Q: The target is a bacterial Ig domain-containing protein from Pseudomonas: MTKENEPTQALPPQIQAPAANTTVPSPVTISGLVPLEGATVTVEDSTGKLGVAVAIGHNWSLTVVMTPGAHHISAYVSFPVVSGSTERKFVVK

The starting antibody Fv, numbered sequentially along each chain, is: VH: EVQLVESGGGLVQPGGSLRLSCAASGFTFSPYAMNWVRQAPGKGLEWVSYIRPDGSATYYADSVKGRFTISRDNAKNSLYLQMNSLRAEDTAVYYCAREGVVVIDTQAGNAFDYWGQGTLVTVSS VL: DIVMTQSPLSLPVTPGEPASISCRSSQSLLQQNGANVLDWYLQKPGQSPQLLIYLASNRASGVPDRFSGSGSGTDFTLKISRVEAEDVGVYYCMQSVGKTTFGQGTRLEIK

Here is the predicted structure of the unmutated complex.
Amino acid sequence: MTKENEPTQALPPQIQAPAANTTVPSPVTISGLVPLEGATVTVEDSTGKLGVAVAIGHNWSLTVVMTPGAHHISAYVSFPVVSGSTERKFVVK
Amino acid sequence: EVQLVESGGGLVQPGGSLRLSCAASGFTFSPYAMNWVRQAPGKGLEWVSYIRPDGSATYYADSVKGRFTISRDNAKNSLYLQMNSLRAEDTAVYYCAREGVVVIDTQAGNAFDYWGQGTLVTVSS
Amino acid sequence: DIVMTQSPLSLPVTPGEPASISCRSSQSLLQQNGANVLDWYLQKPGQSPQLLIYLASNRASGVPDRFSGSGSGTDFTLKISRVEAEDVGVYYCMQSVGKTTFGQGTRLEIK
């Protein structure tokens, strides 16, 4: 008897801020949209986790102190389901 | 019942290699980030490595970067740690730990909510 | 890296008496929406660590209500209102705001 081997993967979050390849001051507000209301979004960079945000409705936001320089972050829905990641590059002054 | 069972520890010479496994059962494995944490004899806990639920990102403590590789096989509910160029200071009990998202109202974080029993790695001439 | 400093490192306690363990972080663990991302773990003799407190003040499932956590920012406290023999072990605080780090541990012993 055959059963489904994998659950449907959730849609990834959108990152709306910082806008791609812009320069922003620290602390940085990272924000966007998530398809599933009230889901958590985990944000990481090359060093590890930056934090977890709980969406209010579809909107999520995380404010992080970041060092000056180029940054490459990723965001994924982490609860109650897990998604693939969305990437964003920007510069911190 | 959530279970994490590490295996693959043993005695190895400096410069040698060892591959640790962690078998998960009693829960859906794939949505959880996983960690390795080690504890040298008589010492405290030291985080070693992290892997994202889908395996697309990995992070390491500076002390092991370039020598250790964390990986996972979600189809087999298994987590791995490949340890190369082993040193005496790598001697420890190695735990796998499940990283759960914890939520209270609008606050969220991560916690290591389940740990395996550990597997001992001894690096000695 | 964020340094976690526990005190005391050794804590002998008479059964039935309270105990208090301090954890201080080198950077704030307070997030945008008020979360303090700090956990407490207990490692009983011969066992693996177990989660005790998450988000600074919330007891994990099955943890007795004699355990409580408090604090914000850089200064956190774990309290045991009445120590029992089964509470013996090493207590660790942990942060995961940055690269995960643990405190040095506090060994609680019955005297």
């Amino acid at each position: 008897m055959t059963k489904e081997n994998e659950p449907t993967q959730a849609l990834p979050p959108q990152i709306q801020a910082p806008a791609a390849n812009t320069t922003v001051p620290s602390p940085v507000t990272i924000s966007g949209l998530v398809p599933l209301e009230g889901a958590t979004v985990t944000v990481e960079d090359s060093t590890g986790k930056l934090g977890v945000a709980v969406a209010i409705g579809h909107n999520w936001s995380l404010t992080v102190v970041m060092t000056p320089g180029a940054h490459h972050i990723s965001a994924y829905v982490s609860f109650p389901v897990v998604s693939g990641s969305t990437e964003r590059k920007f510069v911190v002054k | 019942e959530v279970q994490l069972v590490e295996s693959g520890g043993g005695l190895v010479q400096p410069g040698g290699s060892l591959r640790l496994s962690c078998a998960a059962s009693g829960f859906t494995f794939s949505p959880y980030a996983m960690n390795w944490v080690r504890q040298a004899p008589g010492k405290g806990l030291e985080w070693v490595s992290y892997i994202r639920p889908d395996g697309s990102a990995t992070y390491y403590a500076d002390s092991v970067k370039g020598r250790f590789t964390i990986s996972r096989d979600n189809a087999k509910n298994s987590l791995y740690l490949q340890m190369n160029s082993l040193r005496a200071e790598d001697t420890a009990v190695y735990y796998c730990a499940r990283e759960g998202v914890v939520v209270i109202d609008t606050q969220a974080g991560n916690a290591f909510d389940y740990w395996g029993q550990g597997t001992l790695v001894t690096v000695s001439s | 890296d964020i340094v976690m400093t526990q005190s005391p490192l050794s804590l002998p306690v008479t059964p039935g008496e309270p105990a208090s363990i301090s954890c201080r972080s080198s950077q704030s663990l307070l997030q945008q929406n008020g979360a303090n991302v700090l956990d407490w773990y207990l490692q009983k003799p011969g066992q693996s660590p177990q989660l005790l407190i998450y988000l600074a003040s919330n007891r994990a499932s099955g943890v007795p209500d004699r355990f409580s956590g408090s604090g914000s920012g850089t200064d956190f406290t774990l309290k045991i209102s009445r120590v029992e023999a089964e509470d013996v072990g090493v207590y660790y605080c942990m942060q995961s705001v940055g690269k995960t780090t643990f405190g040095q541990g506090t060994r609680l012993e019955i005297k």

A: Every structure and binding outcome here is predicted, and none is measured.

Q: What would you expect from heavy-chain R52→H?

A: Expect far weaker binding. The arginine forms a salt bridge with target E44, hydrogen-bonds to target S74 and S85, and rests against target Y76. With histidine, no reliable complex is predicted, perhaps because this shorter, mostly uncharged side chain cannot replace those interactions.

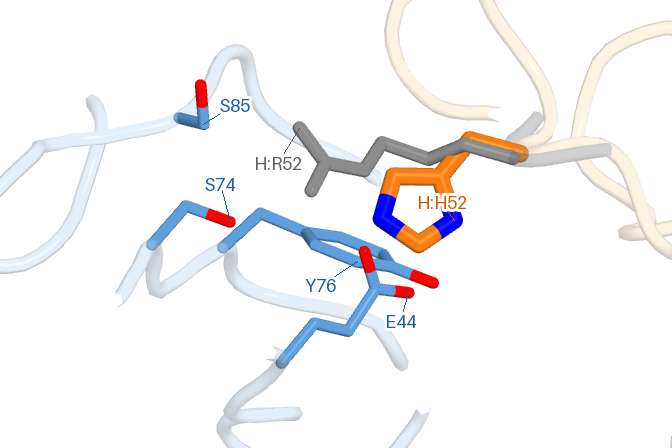
Heavy-chain R52→H is overlaid on the parent's pose, with the old side chain gray, the new one orange, and target E44, S74, Y76 and S85 blue. Each close-up shows one of several predicted models, with close polar atoms joined by dashes; the text counts only contacts that most of the models share.

Q: What does heavy-chain A33→I do to affinity?

A: It raises predicted affinity. This CDR-H1 alanine has no consistent target contact, while isoleucine brushes target K49 and Y76, possibly filling spare space. Heavy-chain Y50 also trades its hydrogen bond to target Y76 for one to the target K49 backbone, and gains contact with target G48. This variant becomes the parent sequence.

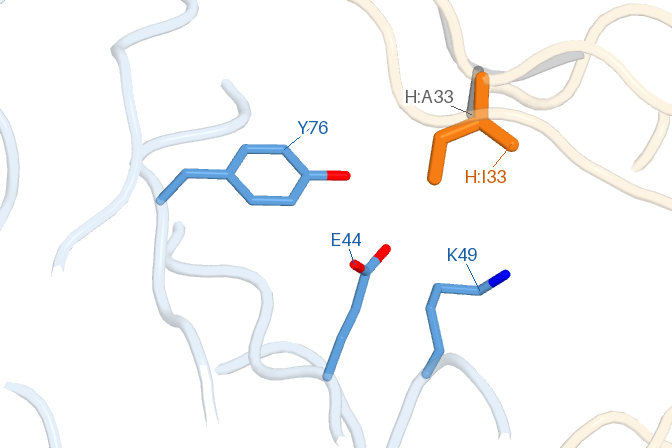
Heavy-chain A33→I is shown with target E44, K49 and Y76.

Q: Say whether heavy-chain R52→N raises binding.

A: It doesn't; predicted binding falls sharply, and the antibody has no dependable placement. Asparagine can form hydrogen bonds, but it has no charge to pair with target E44 and probably too little reach.

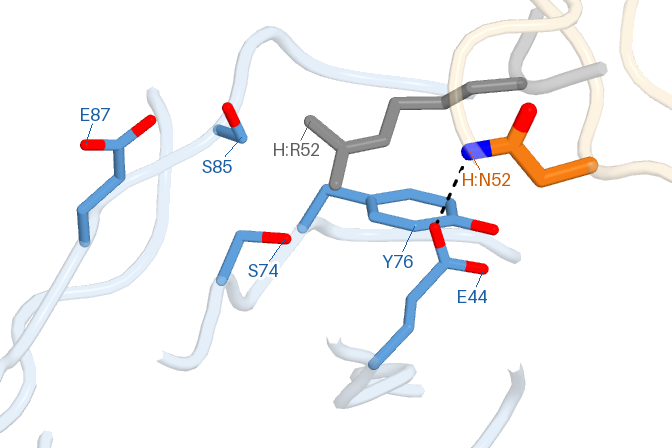
Heavy-chain R52→N is shown with target E44, S74, Y76 and S85.

Q: Is binding gained or reduced with heavy-chain T28→L, R52→H and P53→G together?

A: Greatly reduced, in the prediction, with no trustworthy pose. In the parent sequence, T28 has no regular contact, while P53 lies against target Y76 and V82. Glycine may loosen CDR-H2, though the histidine, already damaging alone, could explain the loss.

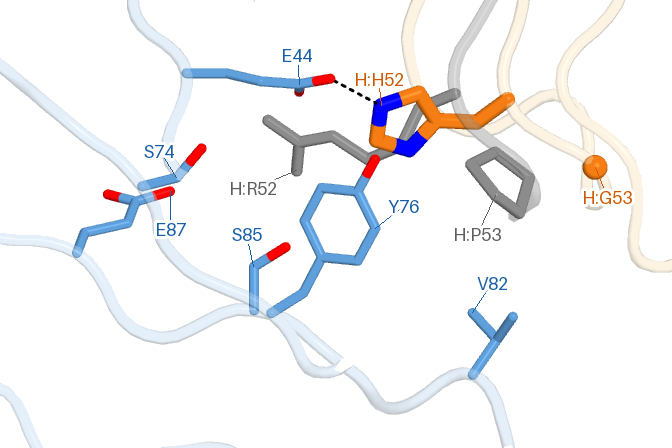
Heavy-chain R52→H and P53→G are shown with target E44, Y76, V82 and S85.

Q: Would light-chain V97→W help or hurt the interaction?

A: Help, according to the prediction. Both side chains only graze target K49, but neighboring light-chain G98 gains a backbone-to-backbone hydrogen bond with that lysine. The bulky ring may settle CDR-L3 into a better position for this pairing. The mutation joins the parent sequence.

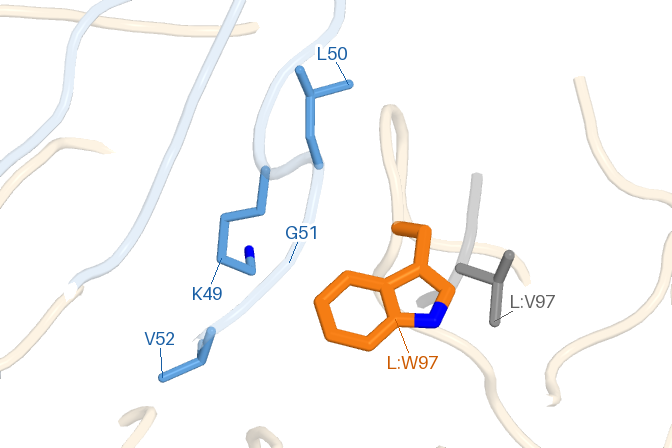
Light-chain V97→W is shown with target K49, L50, G51 and V52.

Q: Could heavy-chain T28→R, S30→P and V101→I weaken the interaction?

A: Unlikely; it is predicted to stay similar. Position 28 still has no stable contact, and position 30 loses a faint touch on target N5. In CDR-H3, isoleucine keeps valine's packing against target T40 and F79 and adds target V52 and S78. The set brings no net benefit, so the parent sequence stays.

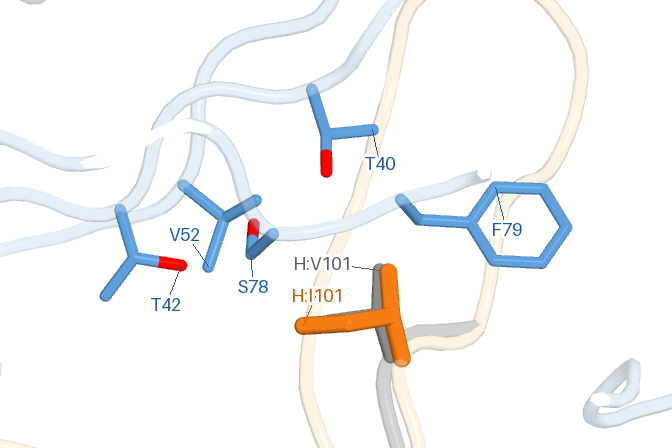
Heavy-chain V101→I is shown with target T40, V52, S78 and F79.

Q: What would you expect from heavy-chain Y59→K?

A: Expect weaker binding. This CDR-H2 tyrosine lies along the target's S46 to G48 loop and hydrogen-bonds to target E44 and the target D45 backbone. Lysine keeps the loop packing but loses both bonds. A positive charge near acidic residues apparently cannot replace a well-placed ring and hydroxyl.

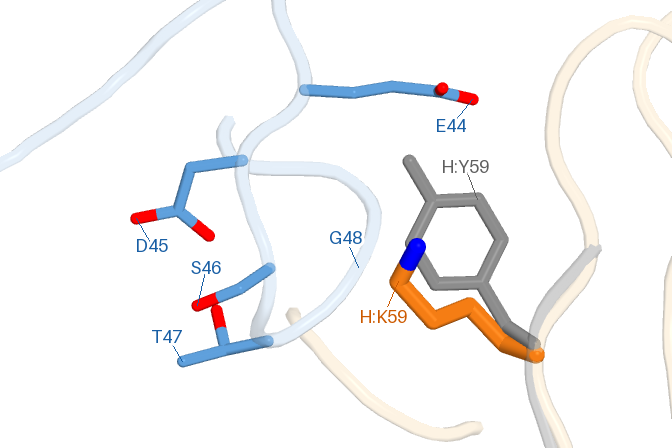
Heavy-chain Y59→K is shown with target E44 through G48.

Q: What does heavy-chain V101→L, with light-chain Q31→G and G98→W, do to affinity?

A: It cuts predicted affinity severely, leaving no credible pose. Beforehand, V101 sits against target T40 and F79, Q31 skims target G51, V52 and L62, and G98 bonds to the target K49 backbone. Tryptophan might crowd that backbone pairing, but the three effects cannot be separated.

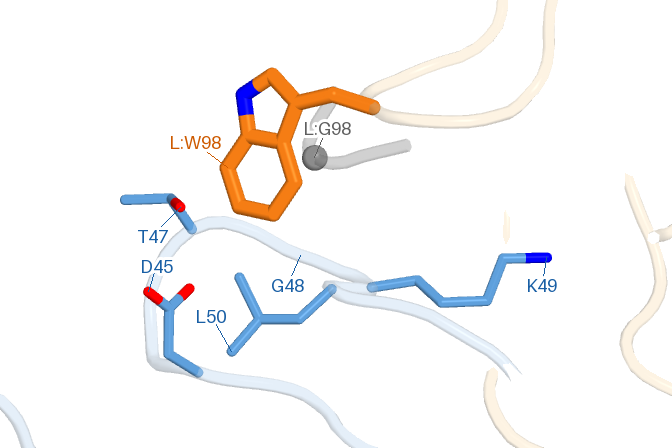
Light-chain G98→W is shown with target D45, T47, G48, K49 and L50.

Q: Say whether heavy-chain I33→V raises binding.

A: It doesn't; predicted binding is about flat. Isoleucine now packs against target K49, whereas valine lightly touches target Y76. Either branched hydrophobic residue seems adequate, and the parent sequence keeps isoleucine.

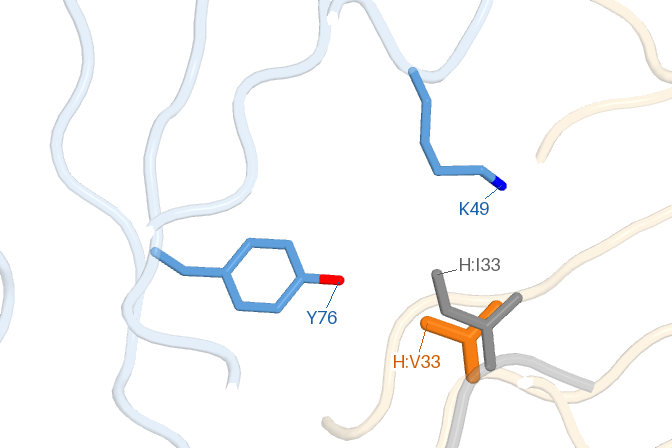
Heavy-chain I33→V is shown with target K49 and Y76.

Q: Is binding gained or reduced with heavy-chain E99→Q and T106→Q plus light-chain Q32→N?

A: Predicted binding is much reduced, and the complex becomes uncertain. In the parent sequence, E99 forms a salt bridge with target K49, T106 grazes target V54, and Q32 rests on target T63. Losing the charge is a plausible cause, though this variant does not isolate it.

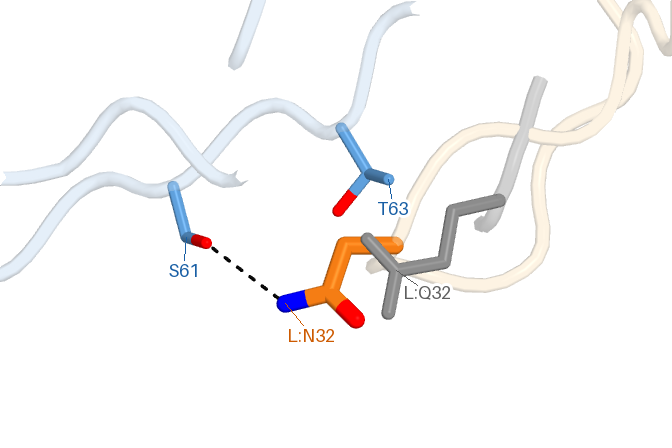
Light-chain Q32→N is shown with target S61 and T63.

Q: Would heavy-chain D105→L with light-chain Q32→S and G98→Q help or hurt?

A: They are predicted to help. Leucine, like aspartate, only skims target V54. Serine keeps the contact with target T63 and adds a hydrogen bond to its backbone. Glutamine preserves the backbone pairing with target K49, while light-chain W97 gains a hydrogen bond to the target L50 backbone. The new bonds may explain the gain, but no single mutation can take credit. All three enter the parent sequence.

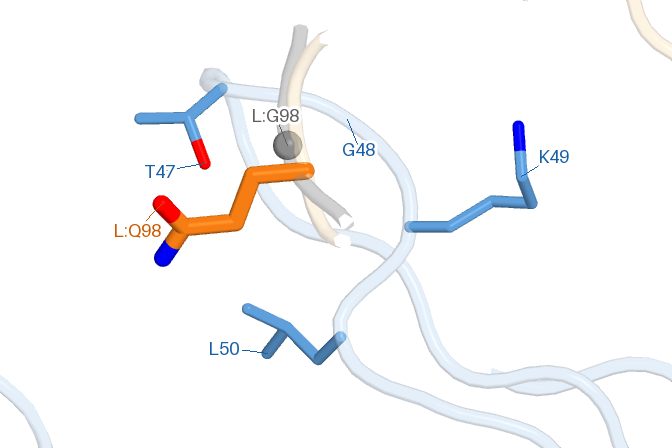
Light-chain G98→Q is shown with target T47, G48, K49 and L50.

Q: Could heavy-chain E99→V weaken the interaction?

A: Yes, it is predicted to weaken it greatly, with no reliable placement. Valine cannot form the salt bridge from CDR-H3 to target K49, and probably leaves that lysine's charge poorly compensated.

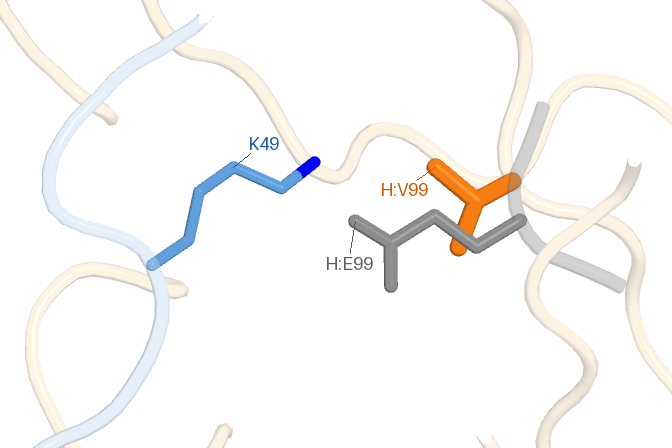
Heavy-chain E99→V is shown with target K49.

Q: What would you expect from heavy-chain Y50→W, R52→D and A108→S?

A: Expect far weaker binding, without a convincing pose. Y50 hydrogen-bonds to target E44 and the target K49 backbone, R52 pairs with the same glutamate, and A108 sits against target V52. Tryptophan removes the hydroxyl, aspartate may repel the glutamate, and serine adds polarity to a hydrophobic contact. Any could contribute.

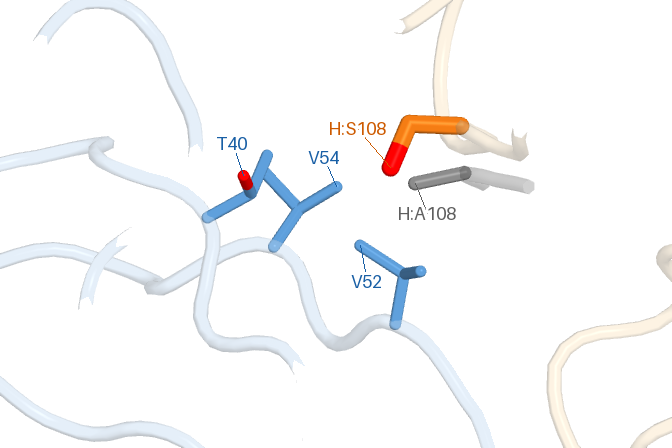
Heavy-chain A108→S is overlaid on the parent's pose beside target T40, V52 and V54.

Q: What does heavy-chain E99→N do to affinity?

A: It lowers computed affinity steeply, and no clear binding arrangement emerges. Asparagine is polar, but shorter than glutamate and neutral. Together with the valine result, this suggests that target K49 needs a charged partner with enough reach.

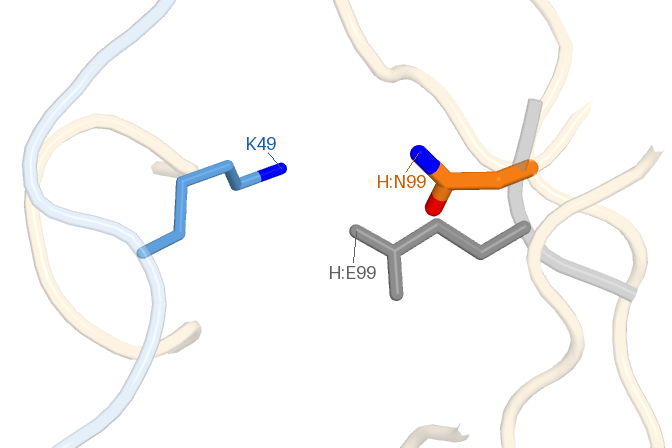
Heavy-chain E99→N is shown with target K49.

Q: Say whether heavy-chain D54→Y, A108→V and N110→I together raise binding.

A: They don't; predicted binding drops a long way, and the pose is unresolved. In the parent sequence, D54 brushes target G84, A108 meets target V52, and N110 lies against target K49. Bulkier side chains may not fit, but the contacts do not identify a culprit.

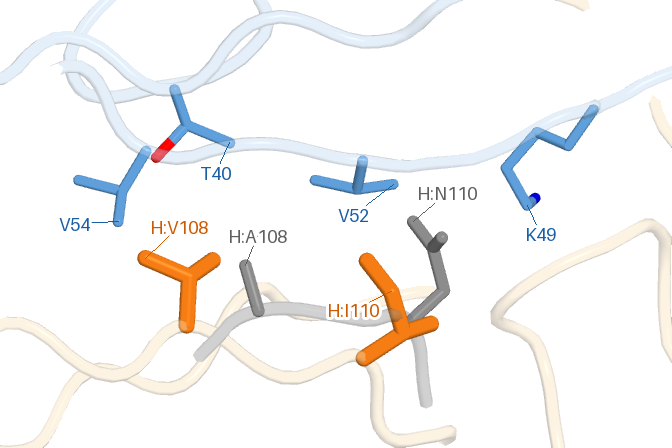
Heavy-chain A108→V and N110→I are shown with target T40, K49, V52 and V54.

Q: Which variant ranks highest overall?

A: The one carrying heavy-chain A33→I and D105→L with light-chain Q32→S, V97→W and G98→Q. Its interface is confidently modelled, and it is predicted to bind far better than the start.

Its sequence is: VH: EVQLVESGGGLVQPGGSLRLSCAASGFTFSPYIMNWVRQAPGKGLEWVSYIRPDGSATYYADSVKGRFTISRDNAKNSLYLQMNSLRAEDTAVYYCAREGVVVILTQAGNAFDYWGQGTLVTVSS VL: DIVMTQSPLSLPVTPGEPASISCRSSQSLLQSNGANVLDWYLQKPGQSPQLLIYLASNRASGVPDRFSGSGSGTDFTLKISRVEAEDVGVYYCMQSWQKTTFGQGTRLEIK

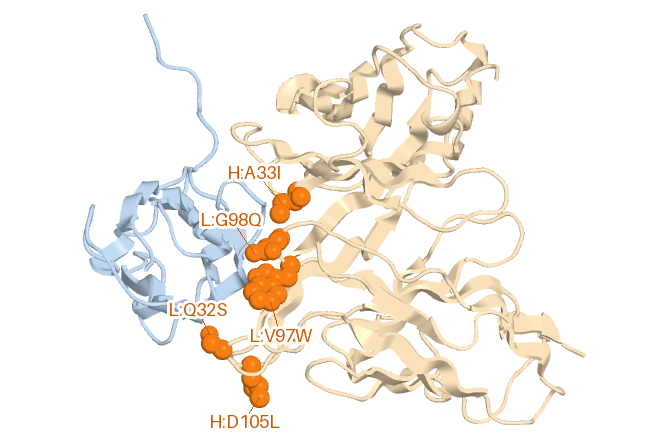
The whole final complex shows the target in pale blue and the antibody in pale orange, with side chains that differ from the start as orange spheres.

Q: What does this target want from a binder?

A: The predictions favor two charged anchors: heavy-chain R52 for target E44, and heavy-chain E99 for target K49. Heavy-chain tyrosines 50 and 59 support them with packing and hydrogen bonds. Compact heavy-chain residues cover the surrounding surface, with P31 and P53 on target V82, V101 on target T40 and F79, A108 on target V52, and N110 on target K49.

They also favor isoleucine or valine at heavy-chain 33, and a light chain that hydrogen-bonds to the target backbone at K49, L50 and T63. Tryptophan suits light-chain 97, while light-chain S32 and Q98 and heavy-chain L105 are supported only as a set.

The predictions argue against replacing either anchor with a shorter, neutral residue, or exchanging heavy-chain Y59 for lysine. Extra bulk at heavy-chain 108 and tryptophan at light-chain 98 also warrant caution, although that evidence comes only from combined mutations.